User: How does this starting nanobody sit on its target, an ArsR family transcriptional regulator from Microbacteriaceae?

Target: MWDTATRIPFDPALLTERSDTAARVRLMALLVRQPGITMDELHGMHLPGLFADLRSFHRAGLIRTSTTPPRFFERDTRVFPVCDGTGDGSAPS

Starting nanobody: QVQLVESGGGLVQAGGSLRLSCAASGRFSFILAMGWYRQAPGKQRELVAAIYVFDSTKYGDFVKGRFTISRGNAKNTVYLQMNSLSVEDTAVYYCAALIVLRSEDEDDPGELYSYWGQGTQVTVSS

Modelled complex:
Amino acid sequence: MWDTATRIPFDPALLTERSDTAARVRLMALLVRQPGITMDELHGMHLPGLFADLRSFHRAGLIRTSTTPPRFFERDTRVFPVCDGTGDGSAPS
Amino acid sequence: QVQLVESGGGLVQAGGSLRLSCAASGRFSFILAMGWYRQAPGKQRELVAAIYVFDSTKYGDFVKGRFTISRGNAKNTVYLQMNSLSVEDTAVYYCAALIVLRSEDEDDPGELYSYWGQGTQVTVSS
Repeated sequence: MWDTATRIPFDPALLTERSDTAARVRLMALLVRQPGITMDELHGMHLPGLFADLRSFHRAGLIRTSTTPPRFFERDTRVFPVCDGTGDGSAPS
Repeated sequence: QVQLVESGGGLVQAGGSLRLSCAASGRFSFILAMGWYRQAPGKQRELVAAIYVFDSTKYGDFVKGRFTISRGNAKNTVYLQMNSLSVEDTAVYYCAALIVLRSEDEDDPGELYSYWGQGTQVTVSS
């Protein structure tokens, strides 16, 4: 078996389909890639269902915010992924 | 570098059950989805089941309620419970994961990758 690391989509329809699941995956990926992104920046991207998805992610423990409780309607609120799911303890990032 | 390790394949009689496991390890910042694809000889690889970080699931049409994907206590592990197996389910089953790798440079966004295990053979005899 050659290289197990590829850039092949996990579910090909995920990248080409405008579904709630695809949008949620893209949003979560964005938040992981830009920790501390502001609500002002997120609003500027015109993401469908943004507030509902962020509340759902927070409820699930996938994100945290710069405020307690989260204030998703405030422009300077920053959003962070909860990244303690980085593999096992054998390979720190 | 990320590794996916599958287990649980083997030979089973038609009507029987198997449980496949897959664990991800290595250097990554976030797993967005994990799941299973399968490939039978002469056929294209097809989605069996996927589970996303937010716990919604997707199944291939051929599953028809017979298989269930679930997440283990550790978020880097998934299981595929396969019930009511038939000879048409004979294939190599591959674990797959959709992962964001974080760069060491804080200003450099991570990259999104698909990772695959080496596959585990499932053989259903009549």

Reply: All structures here are predictions, and every outcome is computed from their interfaces rather than measured. Numbering runs sequentially along each chain, without an antibody scheme.

The binder's CDR1 residues F30 and L32 rest against a helix bearing target M28, A29 and V32, while Y52 and F54 in CDR2 meet target T21 and V25. Binder A33, Y37, A50, A96 and L98 surround F10 in a target loop. In CDR3, S114 hydrogen-bonds to that loop's backbone, and G110 to target R33.

User: What do Y52A and V100I do in the binder?

Reply: This mutant ranks worse and cannot be placed reliably. Y52 covers target T21 and V25, and V100 meets target A29 and V32. Losing the tyrosine ring probably leaves a gap, though the larger isoleucine may also contribute.

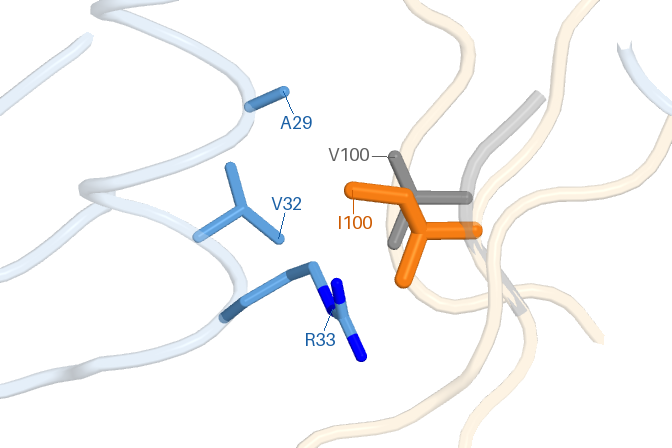
V100I beside target A29, V32 and R33, with the old side chain gray, the new one orange and target residues blue. Dashes in these pictures mark polar contacts in a single prediction; the text counts only contacts that most of the models share.

User: What about F28I with S56E?

Reply: The pair ranks better and becomes the parent sequence, the basis for subsequent replacements. Binder S56 has no stable contact, whereas E56 hydrogen-bonds to target T21 and forms a salt bridge with target R24. I28 gives up F28's contact with target G87, so the new charge pairing is the likelier source of the gain.

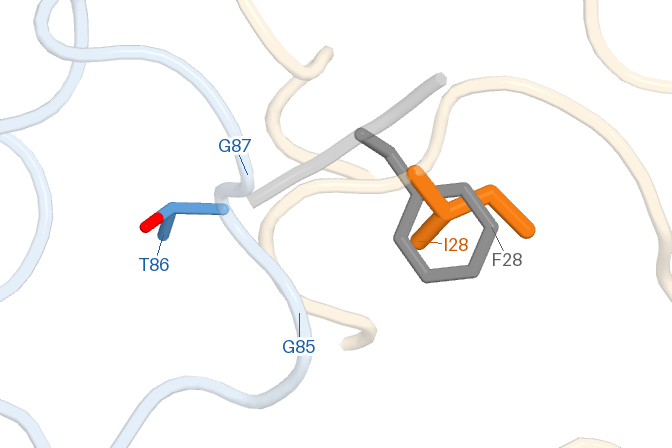
F28I near target G85, T86 and G87.

User: How do G26I, F30E and E111Y fare?

Reply: They come out far behind in the prediction, with no dependable placement. G26 has no lasting contact, but F30 lies against target M28, V32 and C83, and E111 pairs with target R33. Putting a charge on a hydrophobic patch and removing a salt bridge could both be costly.

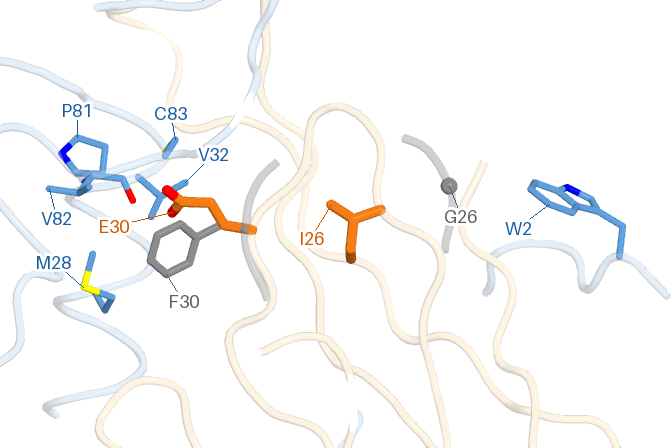
F30E and G26I overlaid on the parent's pose, near target M28, V32 and C83.

User: And R102E with E106F?

Reply: These are predicted to be neutral, so the parent sequence stays. R102 only grazes target T86, and neither new CDR3 side chain engages the target, which may explain the tolerance.

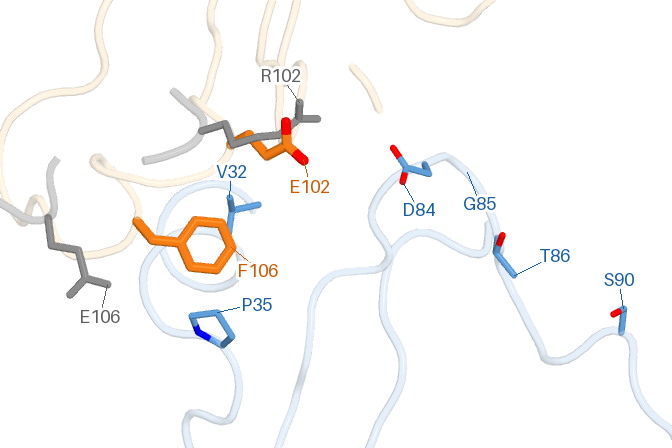
R102E and E106F with target V32, P35 and T86.

User: What happens with F30L and S114A?

Reply: The mutant ranks far worse, and its position is uncertain. Leucine offers less surface to target M28, V32 and C83. S114 hydrogen-bonds along target T6, I8 and F10, and alanine lacks the hydroxyl that some of those bonds need. Either loss could be responsible.

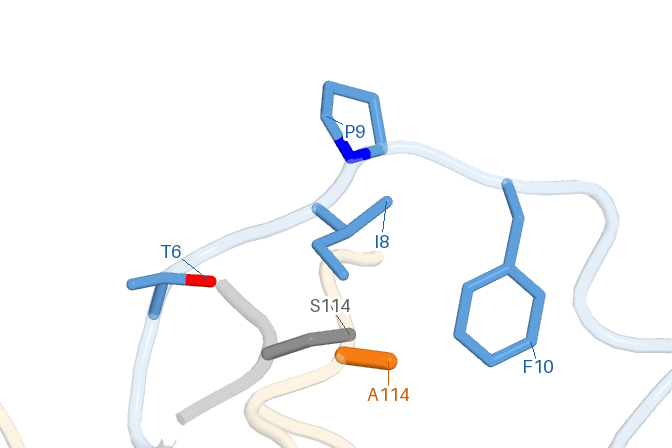
S114A beside target T6, I8, P9 and F10.

User: How about R102M and S114D?

Reply: Together they are predicted to be deleterious. Position 102 merely shifts a faint contact from target T86 to G85. D114 loses serine's hydrogen bonds and only brushes target T6 and I8, while binder Y115 leaves target A5. Aspartate probably suits this site poorly because it cannot donate to backbone carbonyls.

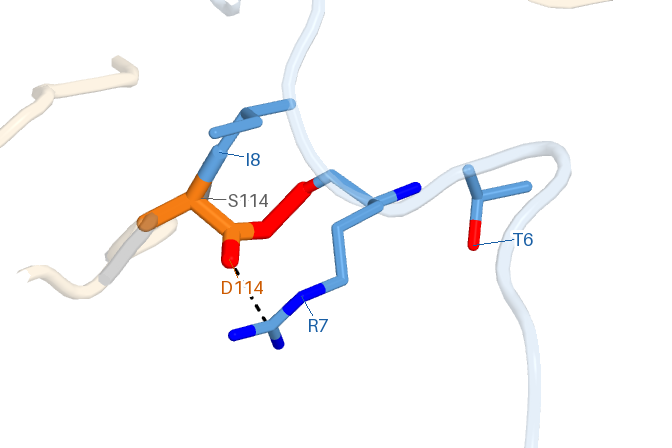
S114D near target T6, R7 and I8, with the parent overlaid on the mutant's pose.

User: What comes of L32F, G35F and K58Y?

Reply: This combination ranks far worse and yields no trustworthy arrangement. In the parent sequence, L32 meets target M28 and A29, G35 skims target F10, and K58 pairs with target D11. The new rings may crowd these sites, and tyrosine cannot preserve the salt bridge.

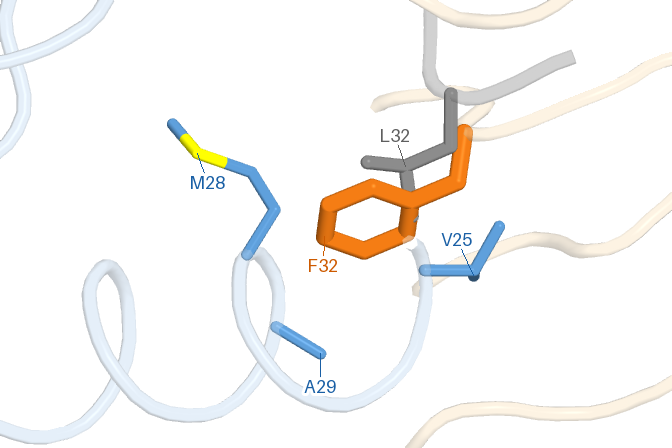
L32F beside target V25, M28 and A29.

User: And M34I together with Y52S?

Reply: They are predicted to be strongly deleterious, leaving the binding geometry unresolved. M34 has only a glancing contact with target F10, whereas Y52 spans target L14, T21 and V25. As with alanine, serine is plausibly too small to cover that surface.

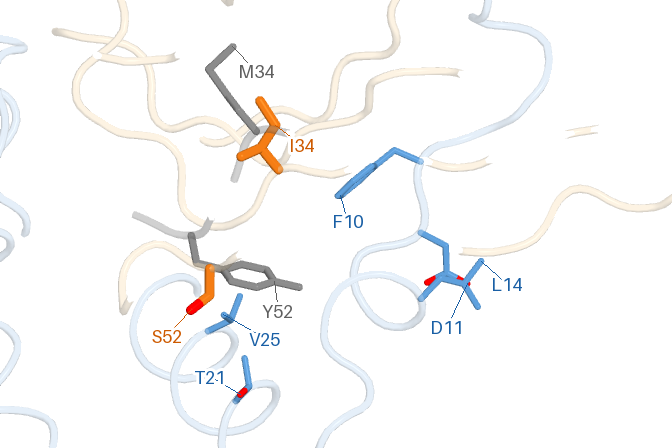
Y52S and M34I with target F10, L14, T21 and V25.

User: Where do F54L, R102S and E106D land?

Reply: They come out ahead in the prediction, and all three enter the parent sequence. F54 touches target T21, R24, V25 and F57, while L54 sits against target S56 and F57. Binder V53 trades target L62 for R24 and V25, and binder L32 also reaches V25. The smaller leucine may let its neighbours settle against the helix. S102 and D106 make no stable contact, but their contribution cannot be separated.

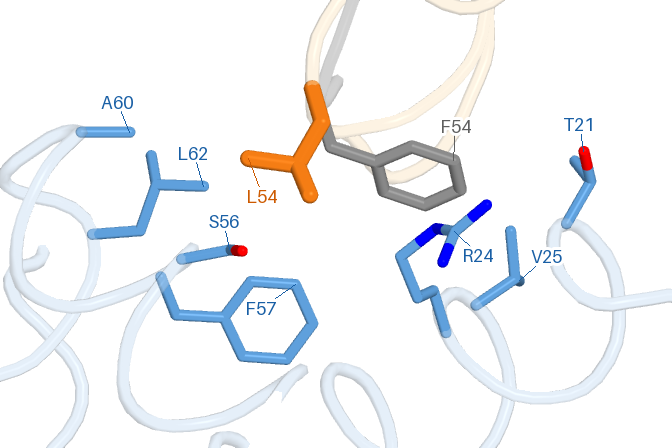
F54L among target R24, V25, S56 and F57.

User: What is the effect of L54Q and E56Y?

Reply: The mutant ranks far worse, without a reliable fit. Glutamine brings a polar group to the site beside target F57, and tyrosine removes the charge that pairs with target R24. Both are plausible causes.

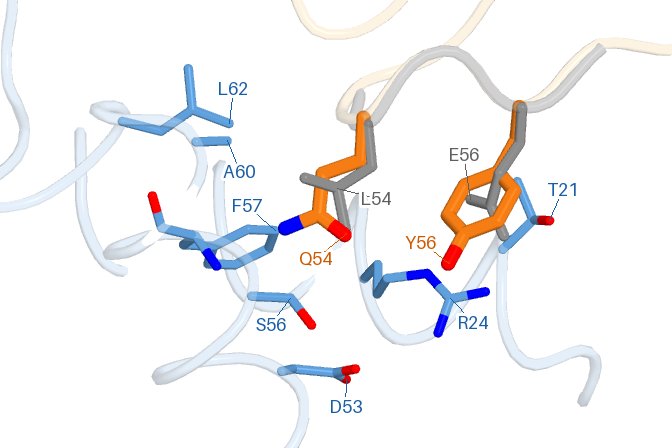
L54Q and E56Y overlaid on the parent's pose, near target T21, R24, S56 and F57.

User: How do G26R, E56N and V100E compare?

Reply: They fall far behind in the prediction, and no clear orientation emerges. G26 is outside the contact surface. Asparagine cannot reproduce E56's salt bridge with target R24, and V100E puts a charge beside hydrophobic target V32, so those two replacements seem the likelier problems.

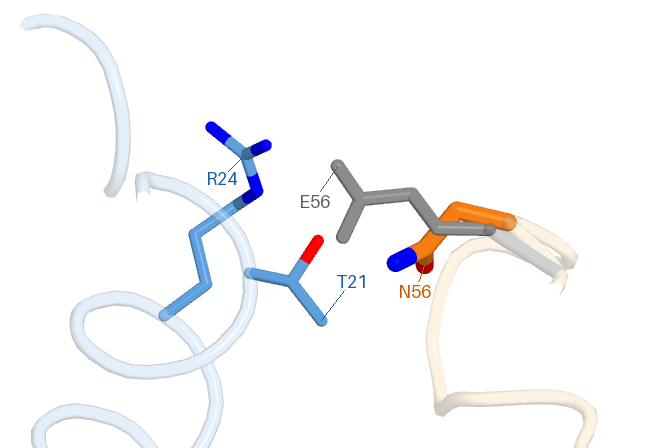
E56N overlaid on the parent's pose, beside target T21 and R24.

User: What about L101E with S102R?

Reply: This pair is predicted to be beneficial and joins the parent sequence. Neither CDR3 position holds a steady contact before or after, and some contacts elsewhere disappear, including binder A50 with target F10. The contacts do not explain the gain.

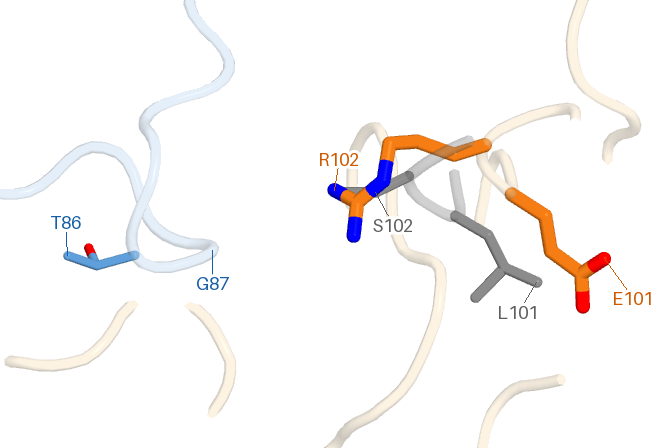
S102R and L101E with target T86 and G87.

User: And F30Y, L98F and G110P?

Reply: The mutant ranks worse. Y30 retains target M28 and V32, F98 reaches beyond target F10 to P9 and V25, and P110 keeps the backbone bond to target R33. However, the binder shifts, and its Y37 and W116 lose hydrogen bonds to the backbone of target D11 and I8, respectively. That displacement may outweigh the added packing.

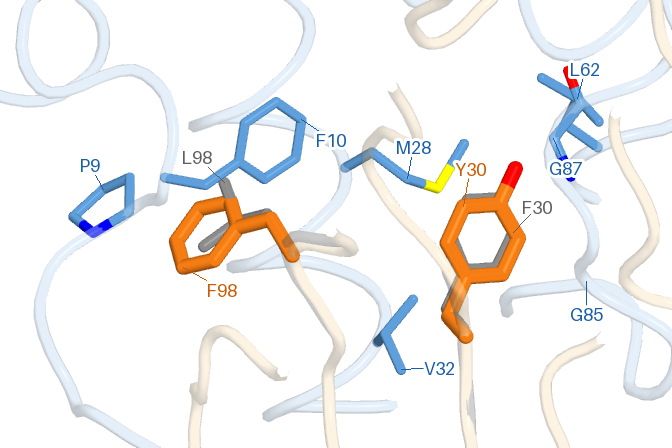
F30Y and L98F with target P9, F10, M28 and V32.

User: What do V53F and P109L give?

Reply: They come out behind in the prediction. F53 keeps valine's contacts with target R24, V25, M28 and F57 and adds L62. L109 lies against target R33 and Q34, where proline only grazes R33. Meanwhile binder Y37 loses target F10 and D11, and binder Y52 loses target L14, suggesting that extra bulk disturbs the fit elsewhere.

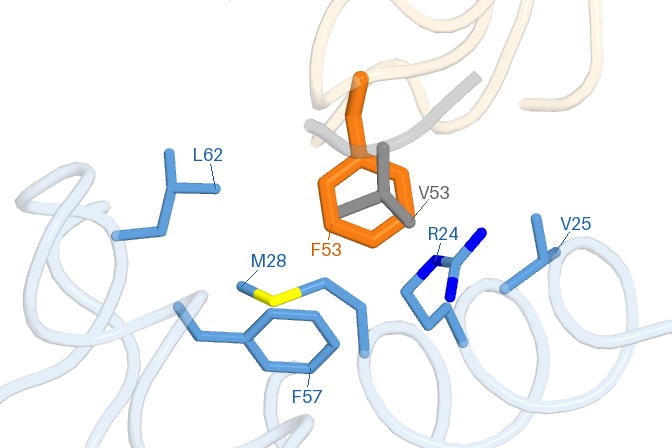
V53F among target R24, V25, M28, F57 and L62.

User: How does L32M with V53W do?

Reply: It ranks far worse, with no credible placement. L32 and V53 both lean on target V25 and M28. Tryptophan may overfill that shared space, although methionine's part is unknown.

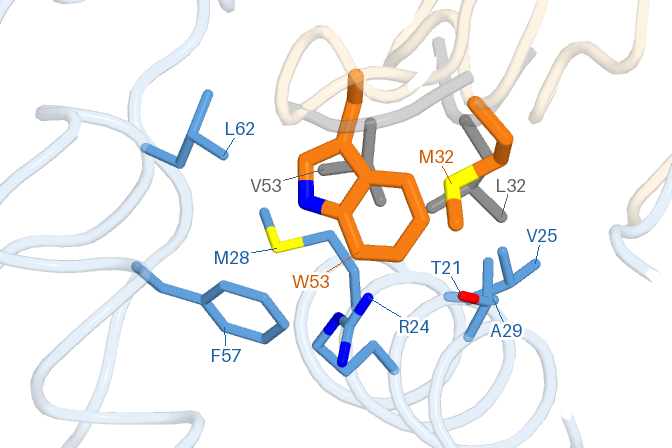
V53W and L32M near target V25, M28, A29 and F57.

User: What happens with Y52S and V53Y?

Reply: The pair is predicted to be strongly deleterious, and the complex is poorly defined. Serine probably cannot replace Y52's hydrogen bond to target D11 or its cover of target L14, T21 and V25. Y53 may also crowd the site that valine fills.

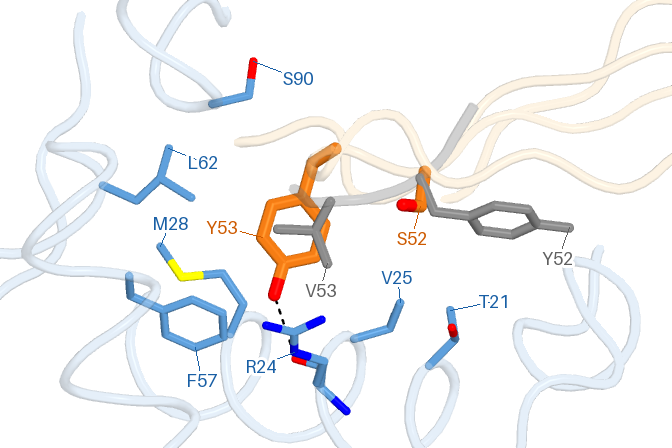
V53Y and Y52S near target T21, R24, V25 and M28.

User: And F30L, V53F and S114T?

Reply: This mutant comes out far behind in the prediction. L30 keeps target M28 but loses V32, while F53 adds target L62. T114 touches target I8 and F10 but lacks serine's hydrogen bond to the F10 backbone. The binder shifts, and its Y52 loses the bond to target D11. Any of the replacements could contribute.

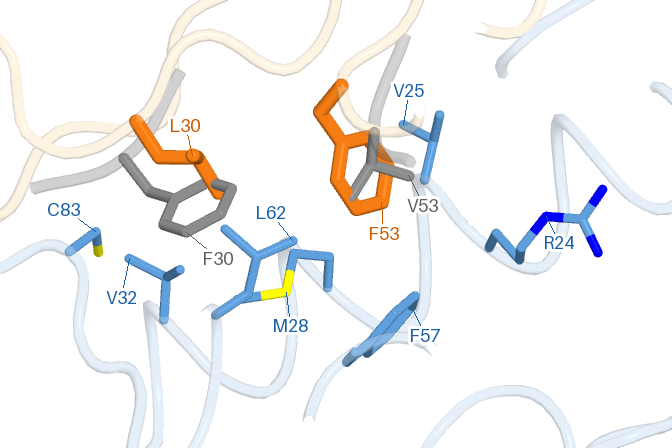
V53F and F30L with target M28, V32, F57 and L62.

User: Which design ranks best overall?

Reply: The one carrying F28I, F54L, S56E, L101E and E106D, with position 102 back to arginine. It ranks far better than the start, and its predicted interface is moderately confident.

Its sequence: QVQLVESGGGLVQAGGSLRLSCAASGRISFILAMGWYRQAPGKQRELVAAIYVLDETKYGDFVKGRFTISRGNAKNTVYLQMNSLSVEDTAVYYCAALIVERSEDDDDPGELYSYWGQGTQVTVSS

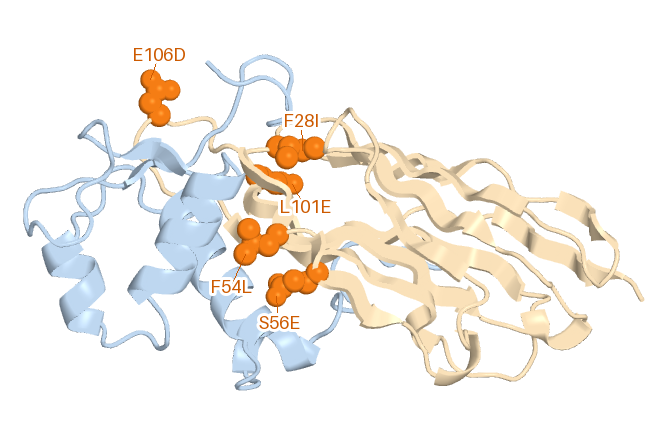
The whole final complex, with the target pale blue, the binder pale orange and side chains differing from the start as orange spheres.

User: What does this target want from a binder?

Reply: The predictions favor closely fitted hydrophobic contacts with polar partners around them, though every mutant combines replacements, so individual preferences are inferences.

Along the target helix from T21 to R33, they favor binder rings at F30 and Y52 and modest aliphatic side chains at L32, V53 and V100, with L54 beside target F57. Acidic binder E56 and E111 suit target R24 and R33, respectively. Target F10 is enclosed by binder A33, Y37, A96 and L98, while the small hydroxyl side chain of binder S114 bonds to its backbone.

The predictions argue against shrinking binder Y52, placing an aromatic residue at 53, replacing F30 or S114, removing the charge at 56, or adding charge against target M28 and V32. Extra local contact appears to be a poor trade when hydrogen bonds to the target's F10 loop are lost with it.